Scientist: The target is a DUF1492 domain-containing protein from Firmicutes bacterium HGW-Firmicutes-16.

Target sequence: MTTKEWVNRARYIDKEIDALLEAQDKAFIRCTSTTSALRDIVVSGGGTDRDSKLAAYAELSKDIDNRVDQLIEIKREILSTINKISDGTLRTLLISRYINIKEWDDVAKDIGYEVRSTARLHGDALSQLTECCPEMSENCM

Starting binder: NSSDDRKMKIQRLEKFLSQLQIILAVWQADYAAGDEGAAPAIALAERLIREVREKIERLRAAQ

Co-folded model of the target and the binder:
């Protein structure tokens, strides 16, 4: 796993959470909507059908909860490693991008640079992070 | 950051709780209108609501 892949893990889980939240909204609608046209004909065991819809909705909520727990732990691990970097600008860049999950325009604002300059600083920050990464169990390169 | 992430988790659970309460209200209305088949689902929704409330309280009690 490369340093960039390793530090990016929080962003990937955050995207998964967003996708699960979207699916949960749809499952919620199914729980509160009237029977679809295909289901208007027969509602055999109506409580069982509601049970199934609630189970699907609740499973998504459980998945989201698990991913949020995972995100919290991964951010703690990444932040602990970032904090070993002595350069305050590089720390702020990495925190803004990978902990606070900001787009590059906002990252540039946080460090007081133009967006164009952030690419070089990002490379420097990843190099520093690689040097401070005794906690990766695999080769960081 | 950890405090912000916990706050966001609580906010998501509070949304989940609010939506469960809406589902429960819809199914209680179905039951009141004569759909006795809603009763098992109502009981399940009520149990899930209690579980979510307990999780929120545990998170609020954590430092």
């Amino acid at each position: 796993m490369t340093t960039k892949e390793w530090v990016n893990r929080a962003r990937y889980i955050d995207k998964e959470i967003d996708a699960l939240l979207e699916a949960q909204d749809k499952a919620f609608i199914r729980c509160t909507s009237t029977t679809s046209a295909l289901r208007d004909i027969v509602v055999s065991g109506g409580g069982t059908d509601r049970d199934s819809k609630l189970a699907a909705y609740a499973e998504l909520s459980k998945d989201i909860d698990n991913r949020v727990d995972q995100l919290i732990e991964i951010k703690r691990e990444i932040l602990s490693t970032i904090n070993k970097i002595s350069d305050g600008t590089l720390r702020t860049l990495l925190i803004s991008r990978y902990i606070n999950i900001k787009e590059w325009d906002d990252v540039a604002k946080d460090i007081g640079y133009e967006v164009r300059s952030t690419a070089r600083l990002h490379g420097d920050a990843l190099s520093q992070l690689t040097e401070c990464c005794p906690e990766m169990s695999e080769n960081c390169m | 950051n950890s405090s912000d992430d916990r706050k966001m988790k609580i906010q998501r659970l509070e949304k989940f709780l609010s939506q469960l309460q809406i589902i429960l209200a819809v199914w209680q209305a179905d039951y009141a209108a004569g759909d006795e088949g809603a009763a098992p689902a109502i009981a399940l929704a009520e149990r899930l609501i209690r579980e979510v409330r307990e999780k929120i309280e545990r998170l609020r009690a954590a430092q």

The structures and binding outcomes here are all predictions, with no measurements behind them.

In the binder's first helix, Ile23 rests against the target's Phe28, Cys31 and Tyr57. Does the binder attach better after I23Y?

Colleague: No, it is predicted to attach far less well, and no reliable bound arrangement emerges. Tyrosine is probably too bulky or polar for this hydrophobic spot, so Ile23 stays.

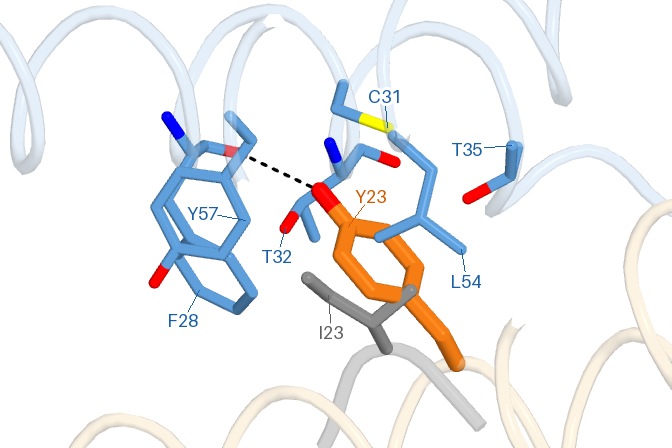
I23Y near the target's Phe28, Cys31 and Tyr57, with the old side chain gray, the new one orange and target residues blue. Throughout, dashed lines are the polar contacts of just the one model drawn; the description keeps to bonds found in a majority of the models.

Scientist: Binder Trp27 hydrogen-bonds to the target's Cys31 backbone and touches Cys31, Arg50 and Leu54. Which way does W27F shift affinity?

Colleague: Upward; predicted affinity rises, making this the baseline. Phe27 loses Cys31 but keeps Arg50 and Leu54. The binder's second helix trades contacts, gaining a backbone hydrogen bond from Ala41 to target Asp51 while losing one from Gly37 to target Gly47. The smaller ring may let both helices settle better.

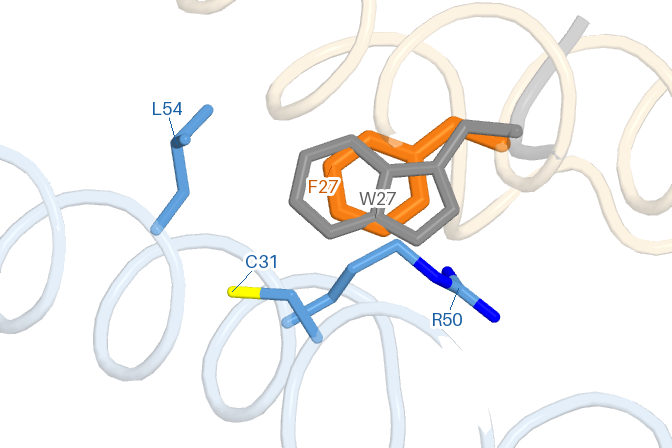
W27F with the target's Cys31, Arg50 and Leu54.

Scientist: Binder Ile23 now also touches target Leu54. Should I23L be avoided?

Colleague: Not necessarily; it's predicted to be neutral, and the baseline stands. Leucine loses Leu54 but keeps the target's Phe28, Cys31 and Tyr57. A similarly sized aliphatic side chain seems to fit where tyrosine doesn't.

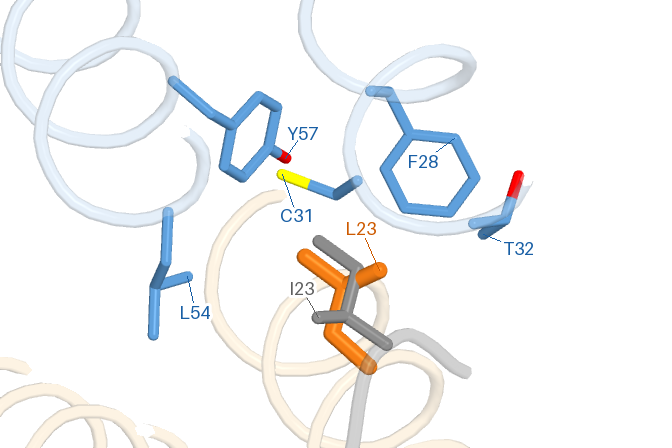
I23L among the target's Phe28, Cys31, Leu54 and Tyr57.

Scientist: Ser2, at the start of the binder's first helix, only grazes target Arg76. Would you expect S2E to help engagement?

Colleague: No, predicted engagement seems unaffected, so Ser2 stays. Glutamate could pair with arginine, but it too only brushes Arg76.

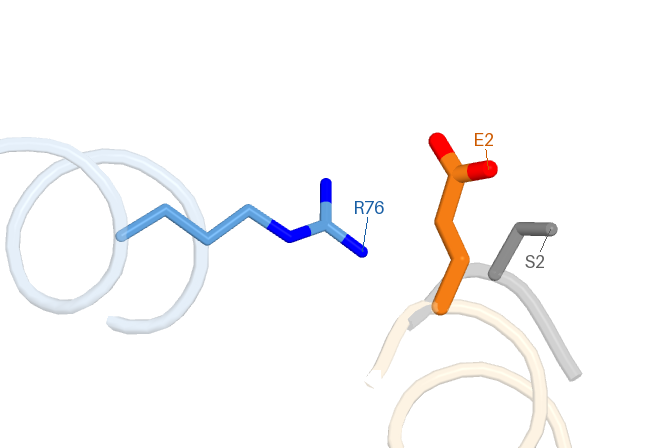
S2E near target Arg76.

Scientist: Binder Asp30 forms a salt bridge with target Arg50 and a hydrogen bond with Thr35. On the binder's second helix, Leu48 lies against target Leu54 and Ala58. Do D30E and L48D together weaken or strengthen binding?

Colleague: Neither; predicted binding is steady, and neither mutation is kept. Glu30 holds only the salt bridge, Asp48 hardly reaches its old partners, and some first-helix contacts shift. The lost contacts may be dispensable, though one mutation could mask the other.

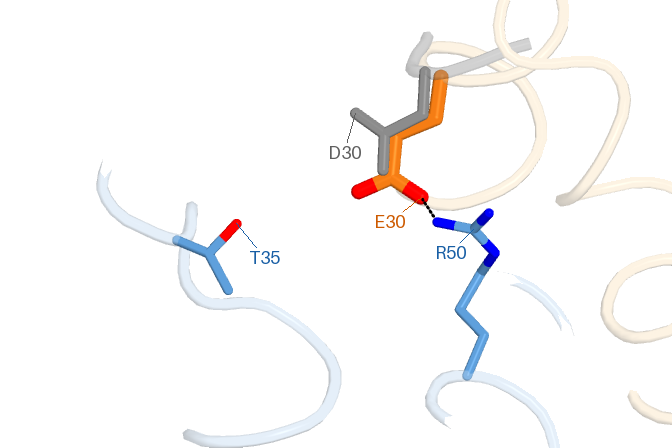
D30E with the target's Thr35 and Arg50.

Scientist: Phe16, in the binder's first helix, sits against the target's Tyr57, Ala58 and Ser61. Is attachment better after F16H?

Colleague: No, it's predicted to be about as before, so the baseline holds. Histidine loses Ala58 but hydrogen-bonds to Tyr57 and Ser61, while binder Lys15 and Gln19 pick up target Asp25. The polar gains may just offset the lost hydrophobic contact.

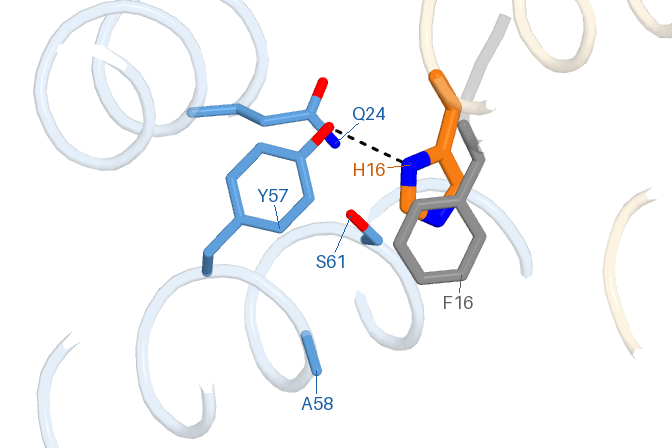
F16H with the target's Tyr57, Ala58 and Ser61.

Scientist: Binder Asp5 touches target Ile72 and forms a salt bridge with Arg76. Where does D5N take affinity?

Colleague: In neither direction; predicted affinity is essentially unchanged, and Asp5 stays. Uncharged asparagine keeps Ile72 but loses the bridge, which suggests this peripheral charge pair adds little.

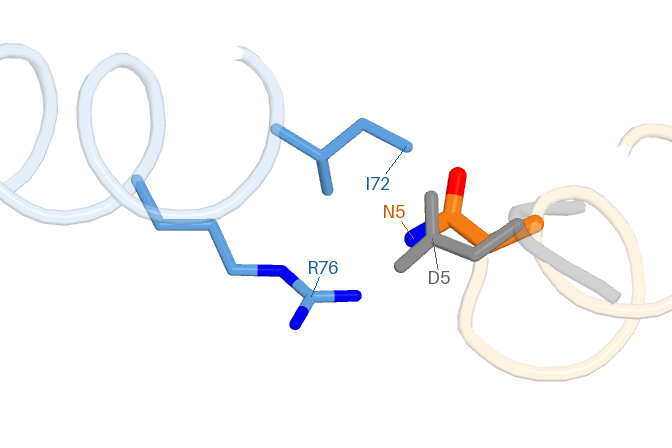
D5N with the target's Ile72 and Arg76.

Scientist: Ala38, early in the binder's second helix, nestles against target Arg50. Should A38K be avoided?

Colleague: Yes, predicted binding drops, so it isn't kept. Lysine still touches Arg50, but binder Phe27 and Asp30 lose their hold on that arginine, and binder Arg12 loses its salt bridge with target Asp65. A long, positive side chain probably crowds or repels Arg50.

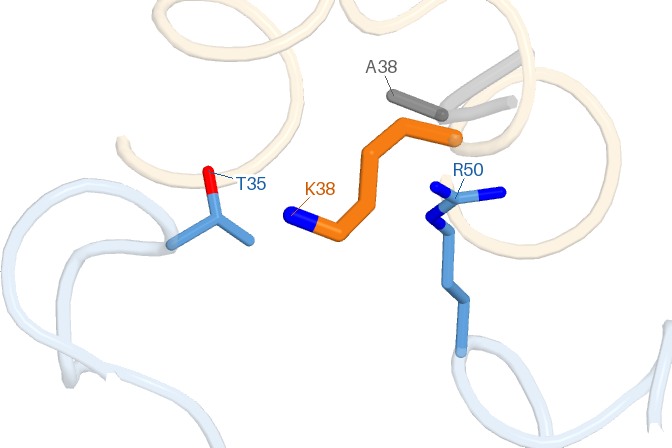
A38K with the target's Thr35 and Arg50.

Scientist: Binder Asp30 still contacts target Thr35 and Arg50. Would D30E alone be expected to help?

Colleague: No, engagement looks unaffected in the prediction, so Asp30 remains. Glutamate again gives up Thr35 and keeps the Arg50 salt bridge. Either acid seems able to supply the charge.

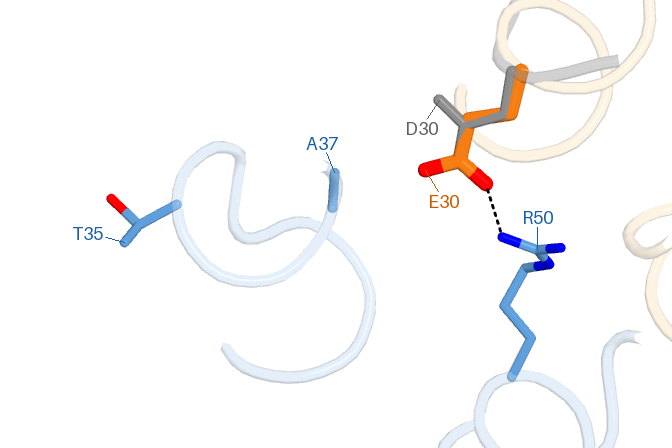
D30E with the target's Thr35, Ala37 and Arg50.

Scientist: The next variant changes binder Phe16, against target Tyr57, Ala58 and Ser61, and second-helix Pro40, which skims target Asp51. Do F16L and P40V weaken or strengthen binding?

Colleague: Neither; it's predicted to hold steady, and the baseline is unchanged. Leu16 keeps Tyr57 and Ser61 but not Ala58, Val40 stays marginal, and binder Gln19 loses its packing against Tyr57. Position 16 may not strictly need a ring, though the pairing clouds that.

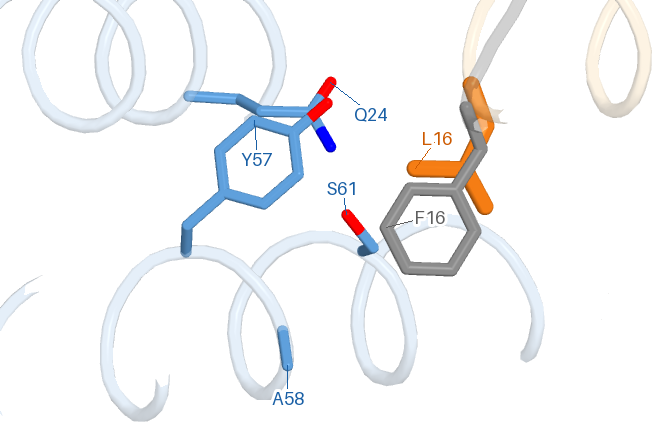
F16L with the target's Tyr57, Ala58 and Ser61.

Scientist: Binder Ile22 leans on target Phe28. Does I22N make the binder attach better?

Colleague: No, predicted attachment is about the same, and Ile22 stays. Asparagine still touches Phe28, so this may be a rim position that tolerates polarity.

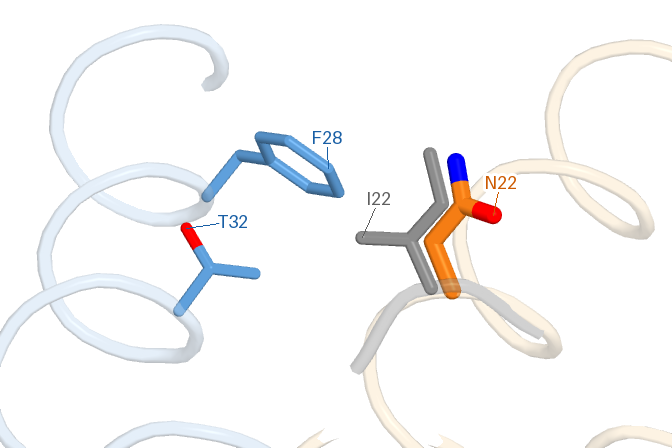
I22N with the target's Phe28 and Thr32.

Scientist: Back to binder Phe16, on target Tyr57, Ala58 and Ser61. Which way does F16Y move affinity?

Colleague: Upward; predicted affinity rises, and this becomes the baseline. Tyrosine touches the same residues with no new hydrogen bond apparent, so the contacts don't explain the gain. A full-sized ring with a polar tip may suit this partly polar patch.

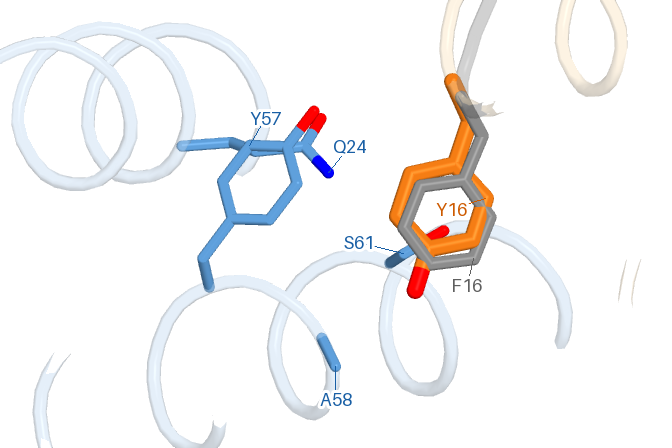
F16Y with the target's Gln24, Tyr57, Ala58 and Ser61.

Scientist: Binder Tyr16 now covers that patch, and Val26 touches target Thr32. Should Y16F with V26M be avoided?

Colleague: Yes, binding is predicted to drop, so neither is adopted. Both new residues keep the old partners. Undoing the favorable tyrosine could account for the loss, so methionine can't be judged separately.

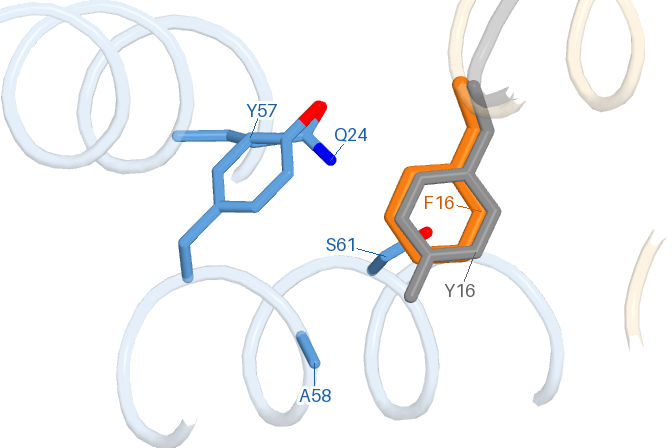
Y16F with the target's Tyr57, Ala58 and Ser61.

Scientist: With binder Val26 still against target Thr32, would you expect V26I to help?

Colleague: No, predicted engagement seems unaffected, and Val26 stays. Isoleucine also meets just Thr32, so its extra carbon apparently finds little to do.

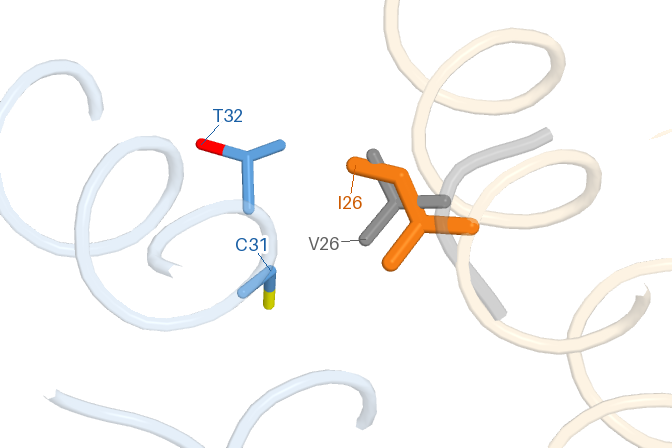
V26I with the target's Cys31 and Thr32.

Scientist: In the binder's first helix, Gln11 has no lasting target contact, while Arg12 lies along target Ile64, Asp65 and Val68, forming a salt bridge with Asp65. Do Q11R and R12L weaken or strengthen binding?

Colleague: They strengthen predicted binding, and both enter the baseline. Arg11 makes no lasting contact either, while Leu12 meets target Leu21. Binder Lys9 takes over the Asp65 bridge, Met8 reaches target Val68, and Asp5 switches from target Arg76 to Lys75. The helix may gain hydrophobic contact without sacrificing charge pairing, but neither mutation can be credited alone.

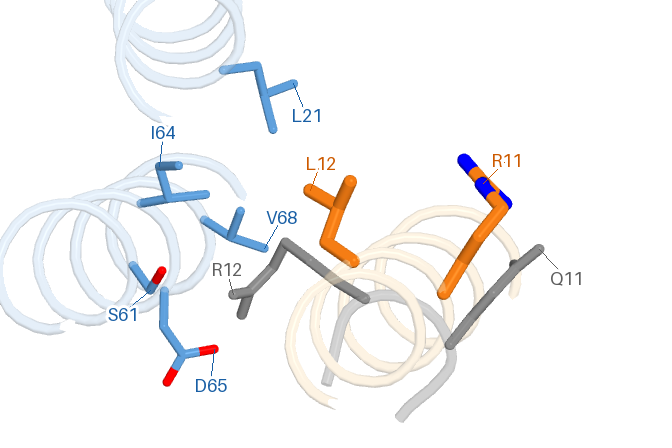
R12L and Q11R with the target's Leu21, Ile64, Asp65 and Val68.

Scientist: Asn1, at the binder's tip, scarcely touches target Ile99 and Asn100. Is attachment better after N1Q?

Colleague: No, it's predicted to be much as before, so Asn1 stays. Glutamine finds no stable partner, probably because the terminus is mobile.

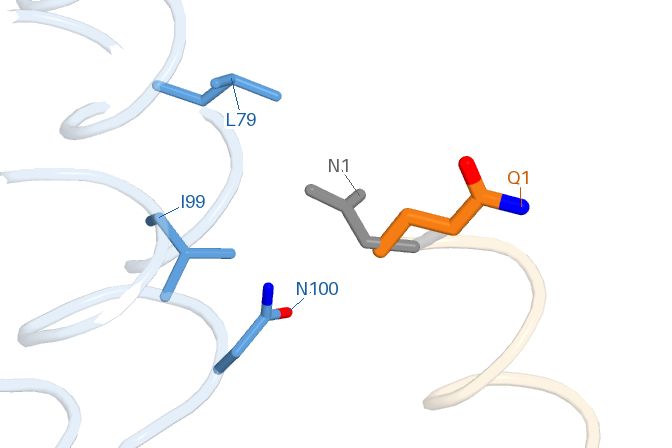
N1Q near the target's Leu79, Ile99 and Asn100.

Scientist: Binder Gln19 touches target Phe28 and hydrogen-bonds to Tyr57, while Phe27 rests on target Arg50 and Leu54. How do Q19N and F27Y shift affinity?

Colleague: In neither direction; predicted affinity is about level, and the baseline stands. Asn19 preserves glutamine's contacts. Tyr27 keeps Arg50 and exchanges Leu54 for a hydrogen bond to the Cys31 backbone. Tryptophan made such a bond too, and it seems to offer no clear advantage.

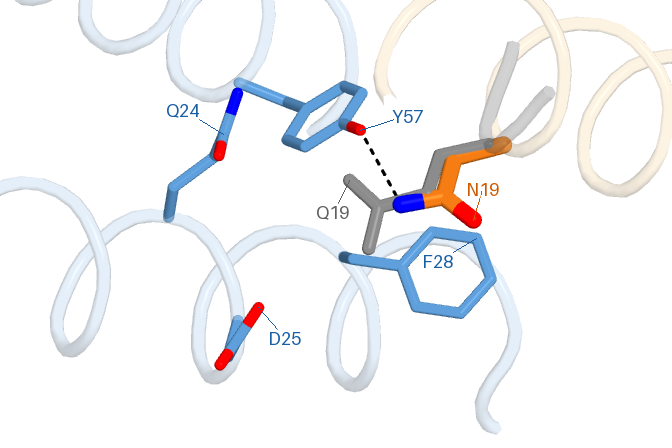
Q19N with the target's Gln24, Asp25, Phe28 and Tyr57.

Scientist: Binder Leu48 sits against target Leu54 and Ala58. Should L48D on its own be avoided?

Colleague: Not necessarily; it's neutral in the prediction, though Leu48 is retained. Aspartate only grazes Ala58, binder Ile23 loses target Leu54, and the bond from binder Ala41 to target Asp51 disappears. These contacts seem to contribute little.

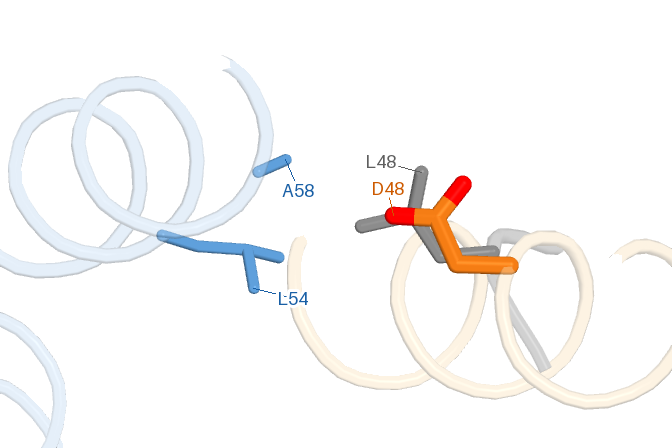
L48D with the target's Leu54 and Ala58.

Scientist: Which design is best overall?

Colleague: The one carrying Q11R, R12L, F16Y and W27F. It is predicted to bind far better than the start, with a confidently modelled interface.

Its sequence is: NSSDDRKMKIRLLEKYLSQLQIILAVFQADYAAGDEGAAPAIALAERLIREVREKIERLRAAQ

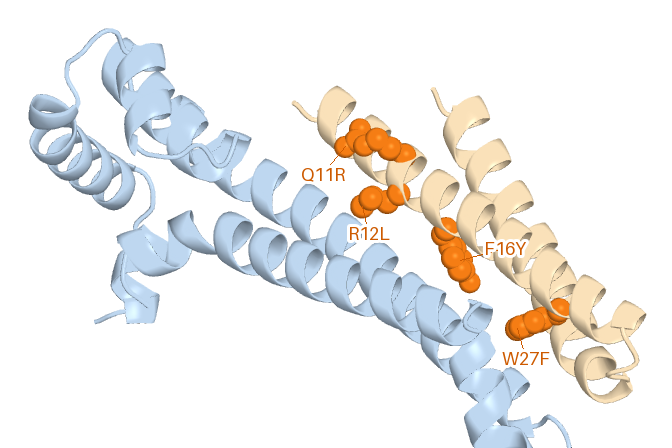
The whole final complex, with the target pale blue, the binder pale orange and side chains that differ from the start as orange spheres.

Scientist: So what does this target want from a binder?

Colleague: The predictions favor a first helix carrying most of the interface. That means a medium aliphatic residue at binder position 23, against target Phe28, Cys31 and Tyr57; tyrosine at 16, by Tyr57, Ala58 and Ser61; and phenylalanine over tryptophan at 27, on Arg50 and Leu54. An amide at 19 maintains the hydrogen bond to Tyr57.

They also favor Leu12 together with Arg11, in a design where binder Lys9 pairs with the target's Asp65 and Asp69. Around target Arg50, they support an acid at binder position 30 and small Ala38. Binder positions 1, 2, 5, 22 and 48 tolerate the substitutions tried. The changes to avoid, on these predictions, are tyrosine at 23 and lysine at 38, which suggests keeping bulk out of the central hydrophobic patch and long, positive side chains away from Arg50.